# Design review: a helical minibinder for ribosomal protein uS8

Target, small ribosomal subunit protein uS8 from unclassified Candidatus Saccharibacteria: MFDPIADMLTRIRNAAAVGKTWVDVPYSKPKAAIADVLTRHGYLRSYQVTDDDKPVVRLQLSEEDQPNPITQVHRVSKPGRRVYTPAEDIPTVLRGRGMVILSTSSGIMSGAQARQQGVGGEIMCKVW

Starting binder, 83 residues: SLEARARELRREQRRLDAIAAREKRPLERAIAKWSEVFDLQGSPAYNKRRDETFRLQLKFGKTSNKALKVDEELERVERRLRQ

The target site runs from a helix end (T39, R40, H41) through G42 to R45, past loop residues around P69, to T71 and a basic loop spanning L94 to R97. The binder's second helix supplies most of the interface, while its first reaches the helix end and the basic loop.

All structures and binding effects here are computed, not measured. Each variant is built on and compared with the reference, the best design so far.

## 1. Q57→L

Binder Q57, in the second helix, hydrogen-bonds to the backbone of target H41 and lies against G42, Y43 and P69. With leucine, predicted affinity is far lower, and no reliable bound arrangement emerges. Leucine cannot donate a side-chain hydrogen bond, so it probably leaves the target backbone without a needed partner.

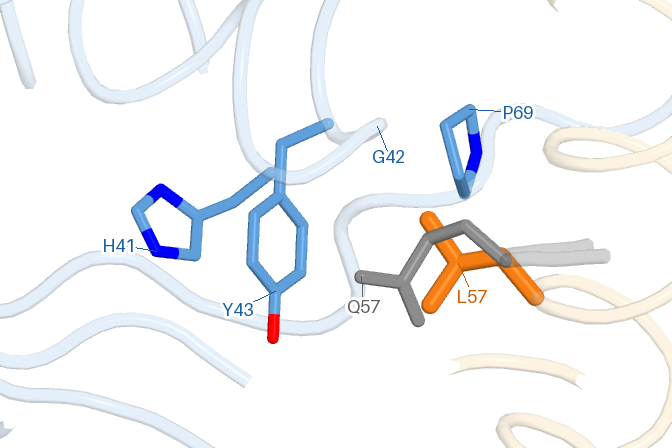
Q57→L beside target H41, G42, Y43 and P69, with the old side chain gray, the new one orange and target residues blue. In every panel, a dashed line is a polar contact in that particular model; the text follows the consensus of the predictions, so the two can differ.

## 2. R50→Y

Binder R50, in the second helix, sits near the like-charged target R45. Predicted affinity is much lower with tyrosine. The complex cannot be modelled with confidence, so contacts offer no explanation, but removing an apparent repulsion is evidently no guarantee of a gain.

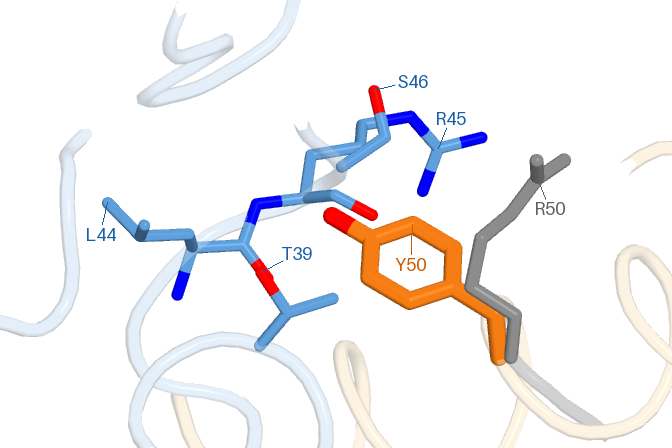
R50→Y, overlaid on the reference pose, near target T39, L44, R45 and S46.

## 3. W34→Q

In the binder's first helix, W34 rests against target T39 and R40. Predicted affinity is higher, and this variant becomes the reference. Q34 still touches R40, while binder R50 gains contact with target T39 and S46 and a hydrogen bond to the R45 backbone. Losing the bulky ring may let the neighboring surfaces settle together.

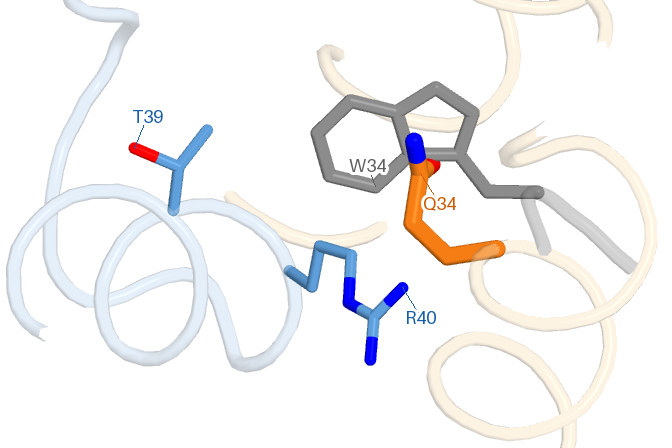
W34→Q next to target T39 and R40.

## 4. Q57→R

Binder Q57 still bonds to the target H41 backbone and contacts G42, Y43 and P69. Arginine gives higher predicted affinity and is carried forward. It preserves those interactions and adds a hydrogen bond to Y43, a plausible benefit of its longer reach and extra donors. Elsewhere, binder R50 trades its recent contacts for packing against target R45, and binder D51 comes near the like-charged target E63.

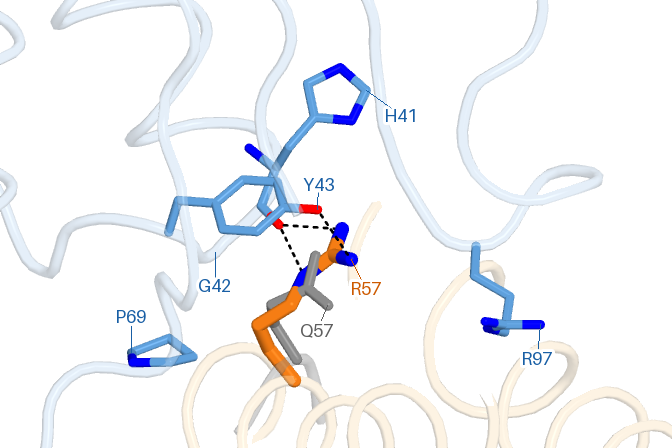
Q57→R among target H41, G42, Y43, P69 and R97.

## 5. L68→D

Binder L68, in the second helix, leans on target L94. Predicted affinity is essentially unchanged, and the reference stays. Aspartate also touches L94, suggesting that this contact does not require a hydrophobic side chain.

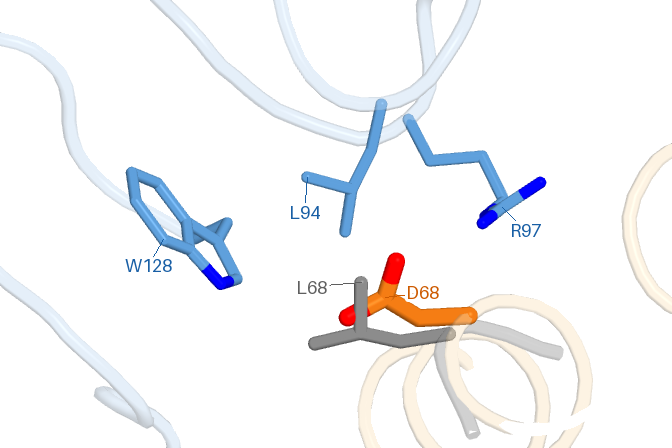
L68→D with target L94, R97 and W128.

## 6. I31→R

Binder I31, in the first helix, sits against target H41. The swap leaves predicted affinity lower. R31 keeps that contact and adds hydrogen bonds to H41 and the target R40 backbone, so the contacts alone do not explain the loss. Bringing a flexible, positively charged side chain near R40 may cost more than those bonds repay.

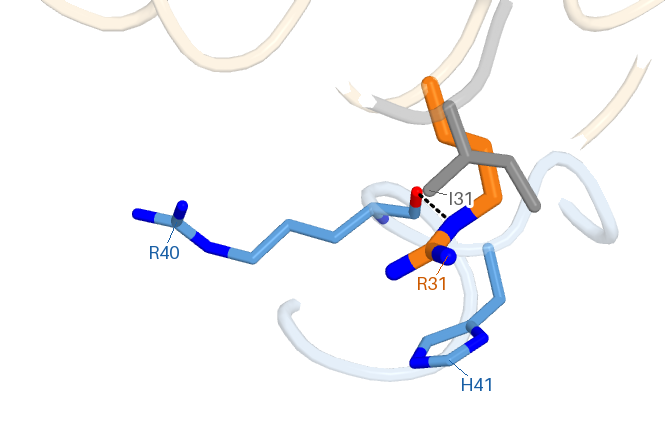
I31→R beside target R40 and H41.

## 7. Q34→L, L68→D and E72→R

Binder Q34 now only grazes target T39 and R40. In the second helix, L68 touches target L94 and E72 has no lasting partner. Together the swaps give higher predicted affinity, and all three enter the reference.

Contacts at these positions hardly change and do not account for the gain. L68→D was neutral alone, which points to the other swaps or to the combination. Leucine's preference for helices could contribute, but no swap can be credited individually.

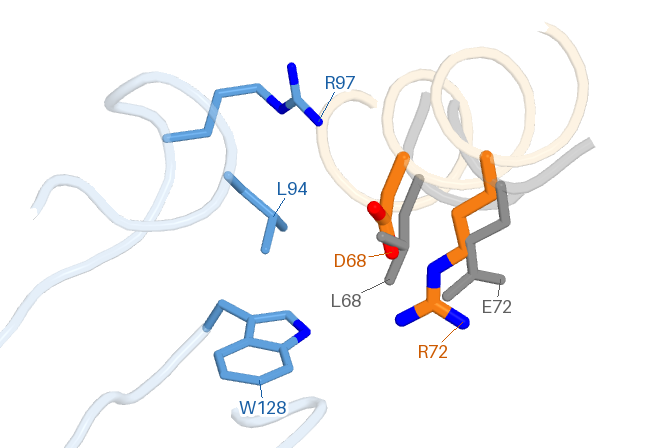
L68→D and E72→R, shown with target L94, R97 and W128.

## 8. K24→H

From the binder's first helix, K24 hydrogen-bonds to the backbone of target G96. Predicted affinity holds about level, so lysine stays. The shorter histidine scarcely reaches G96, suggesting that this bond contributes little overall.

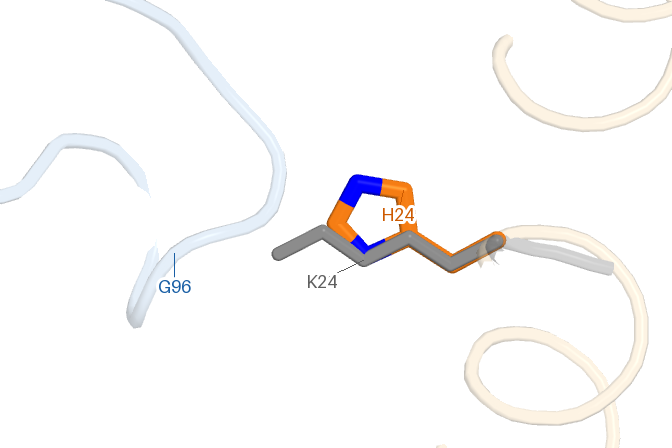
K24→H near target G96.

## 9. F54→M

Binder F54, in the second helix, spreads across target L44, R45, L61, S62, Q66 and P69. Methionine leaves predicted affinity about the same and is not adopted. It retains L44, R45 and P69 and picks up G42, while binder Y46 gains a hydrogen bond to the target R45 backbone. A flexible hydrophobic chain seems able to replace the ring, perhaps helped by that bond.

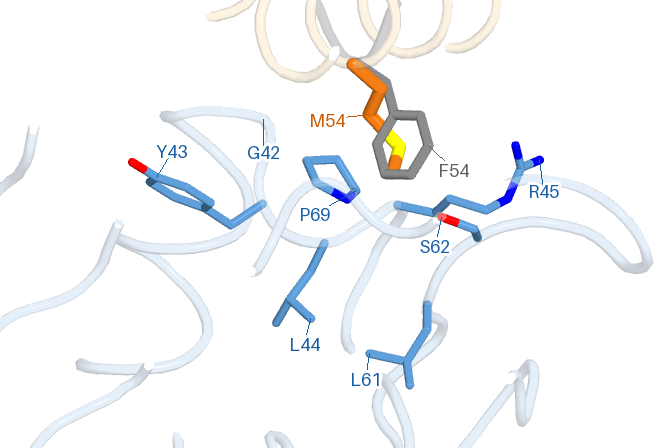
F54→M against target G42, Y43, L44, R45, L61, S62 and P69.

## 10. I31→A, R50→F and N65→S

Binder I31 touches target H41, R50 lies along target R45, and N65 in the second helix contacts and hydrogen-bonds to target T71. Predicted affinity for this combination is far lower.

A31 only brushes target R40, F50 meets L44 and R45, and S65 has no stable partner. New contacts form with target R95 and R97, but binder F54 loses L61 and Q66, and binder D68 loses L94. Shortening two interface side chains may hurt, and the aromatic at 50 recalls R50→Y, but their effects cannot be separated.

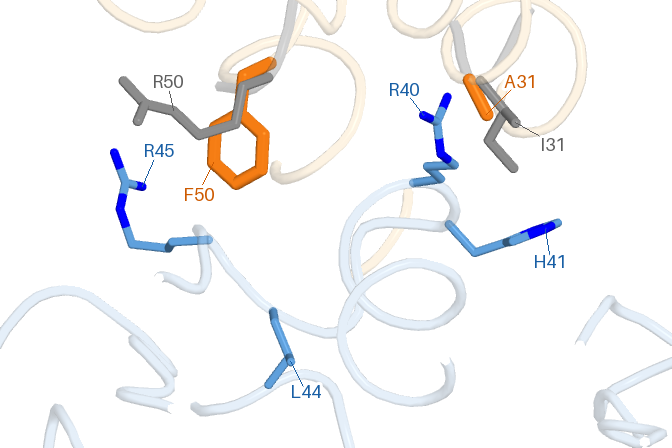
R50→F and I31→A with target R40, H41, L44 and R45.

## 11. A20→Y

Binder A20, in the first helix, makes only slight contact with target R97. With tyrosine, predicted affinity is lower. Y20 lies against G96 and R97 and bonds to the G96 backbone, and other binder residues gain contacts with this loop. However, the hydrogen bonds from binder K24 to target G96 and binder N65 to target T71 disappear, as does binder S64's packing against R97. The ring probably displaces a better existing fit.

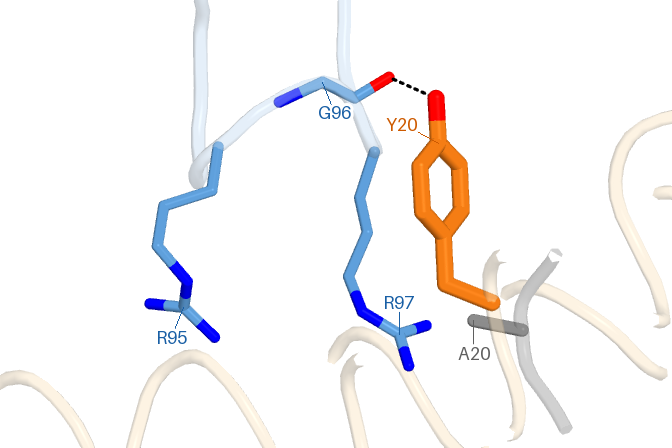
A20→Y beside target R95, G96 and R97.

## 12. D51→Y, T53→N and D68→Y

Along the binder's second helix, D51 forms a salt bridge with target R45, T53 skims target R40, H41 and G42, and D68 touches target L94. Predicted affinity comes out lower.

Y51 now meets target E63, N53 bonds to the R40 backbone, and Y68 keeps L94. Binder R50 and F54 also engage E63, the former through a salt bridge, while F54 leaves target L44, R45 and L61. That lost packing may matter, though no single swap can be blamed.

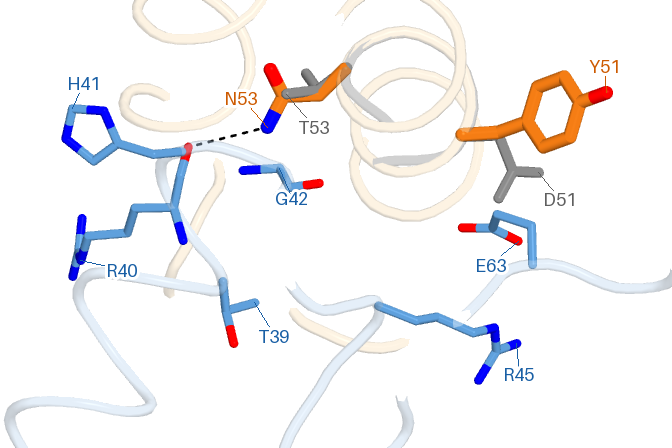
T53→N and D51→Y with target T39, R40, H41, G42, R45 and E63.

## 13. L34→V, L58→V and A67→F

Binder L34 lightly touches target T39 and R40. In the second helix, L58 rests on target P67 and P69, and A67 just reaches target R97. The result is lower predicted affinity.

V34 contacts R40 and bonds to it through its own backbone, F67 lies against R97, and V58 keeps only P69. Among other shifts, binder D51 loses its salt bridge. Reduced proline contact or valine's weaker helix preference could be responsible, but neither is tested alone.

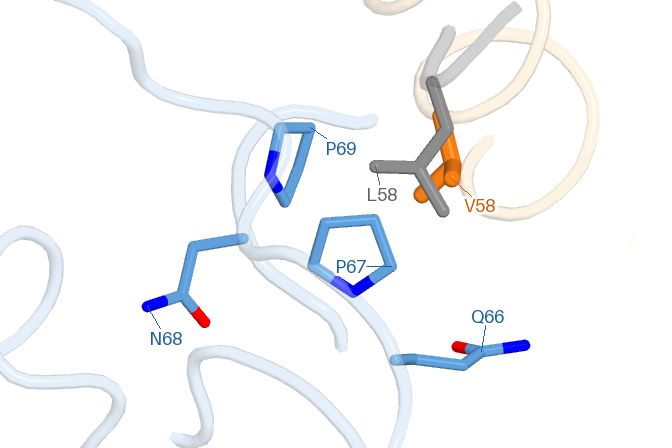
L58→V near target Q66, P67, N68 and P69.

## 14. D51→Y

Binder D51 pairs with target R45 in a salt bridge. With tyrosine here alone, predicted affinity is about the same, and the reference stands. Binder Y51, R50 and F54 engage target E63 as in variant 12, and F54 loses R45 and L61 but keeps L44. The new salt bridge from R50 may offset the old one. Variant 12's loss therefore probably involves its other swaps, alone or in combination with this one.

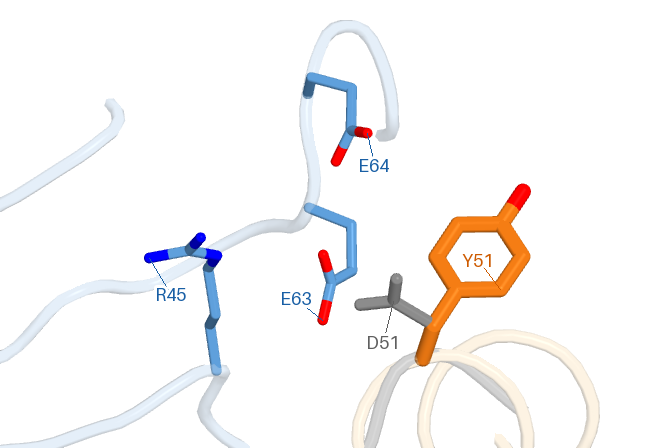
D51→Y among target R45, E63 and E64.

## 15. R50→K

Binder R50 lies against target R45 despite their shared charge. Predicted affinity shows no clear change, and arginine is retained. Lysine stays near R45 but no longer packs against it. Set beside the aromatic swaps, this suggests that a flexible, positive side chain suits the position.

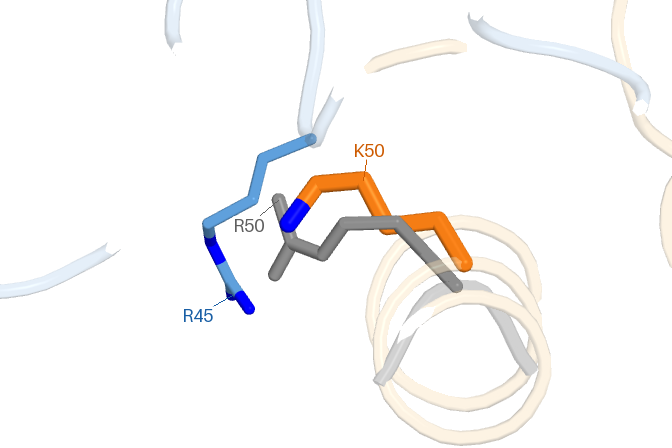
R50→K next to target R45.

## 16. D68→W

Binder D68 contacts target L94. Tryptophan gives lower predicted affinity. It reaches target Q72 and W128 as well as L94, but binder S64 and N65 lose their hydrogen bonds to target R97 and T71. Since leucine and aspartate both fit, its bulk probably disturbs the neighboring helical turn.

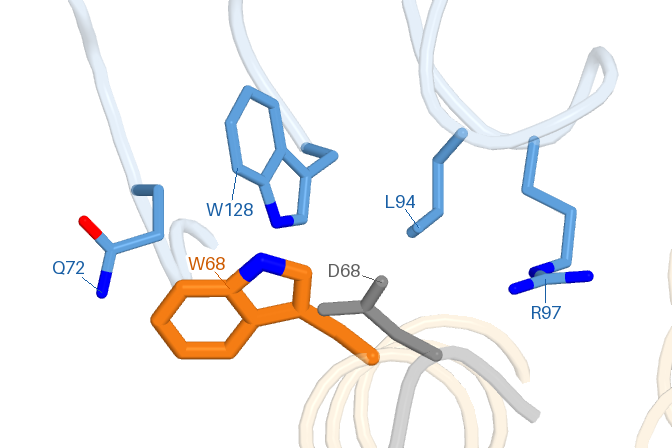
D68→W with target Q72, L94, R97 and W128.

## 17. T53→Q

Binder T53 makes marginal contact with target R40, H41 and G42. Predicted affinity is comparable with glutamine, which is not carried forward. Q53 bonds to the target T39 backbone and touches G42, while binder F54 loses target L61. The gain and loss may cancel.

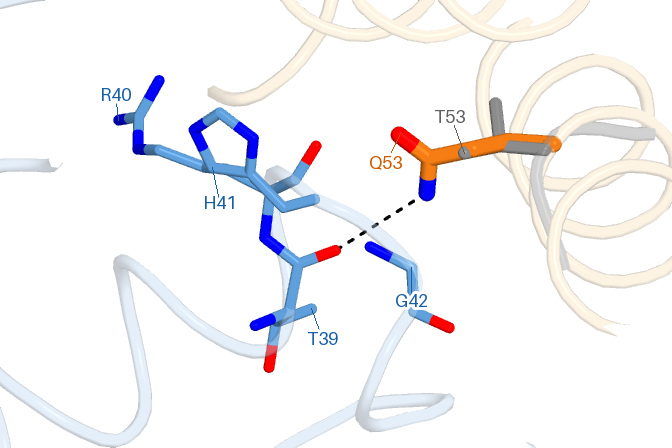
T53→Q beside target T39, R40, H41 and G42.

## 18. R57→S

Binder R57 hydrogen-bonds to target Y43 and the H41 backbone and lies against G42, Y43 and P69. Predicted affinity is far lower with serine. S57 bonds to the G42 backbone and touches G42 and P69, but H41 and Y43 are lost, and binder N65 stops packing against target T71. Polarity without reach appears insufficient.

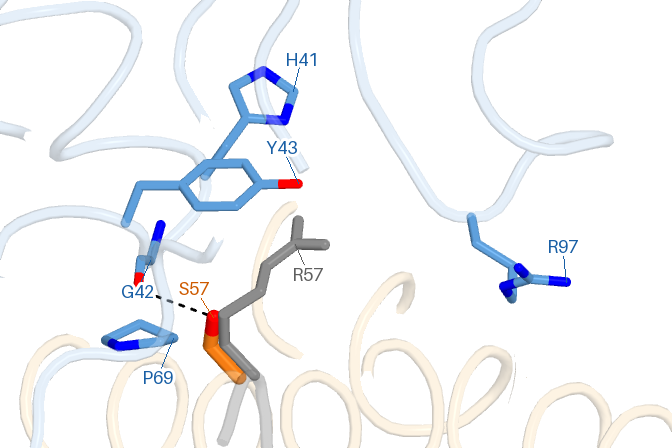
R57→S among target H41, G42, Y43, P69 and R97.

## The best design and what the target wants

The best design is variant 7: SLEARARELRREQRRLDAIAAREKRPLERAIAKLSEVFDLQGSPAYNKRRDETFRLRLKFGKTSNKADKVDRELERVERRLRQ

It carries W34→L, Q57→R, L68→D and E72→R. Its predicted affinity is far higher than the starting binder's, and its interface is modelled with confidence.

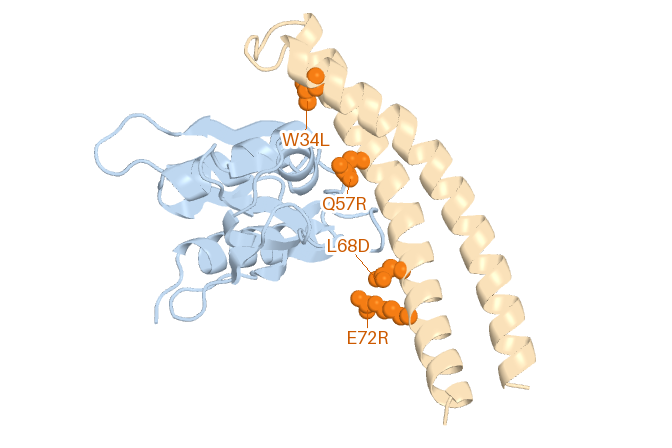
The final complex, with the target pale blue, the binder pale orange and side chains that differ from the start as orange spheres.

The predictions most clearly favor a long hydrogen-bond donor at binder position 57, able to reach the target H41 backbone and Y43. Arginine does best and glutamine serves, while leucine and serine fare far worse. Around it, they favor a large hydrophobic residue at 54, either phenylalanine or methionine, and arginine or lysine over an aromatic at 50. Isoleucine is preferred to arginine at 31, and the better designs carry glutamine or leucine in place of tryptophan at 34.

Binder L58 on the target's prolines and N65 on target T71 seem worth keeping, though each was changed only alongside other swaps. The best model also meets the target's basic loop with binder D17, F60, S64 and D71, none of which was varied. Binder positions 24, 51 and 53 each tolerate the single swap tried there.

The predictions disfavor tyrosine at binder position 20 and tryptophan at 68, where new contacts come at the expense of existing hydrogen bonds. Near the basic loop, they favor smaller side chains that leave those bonds intact.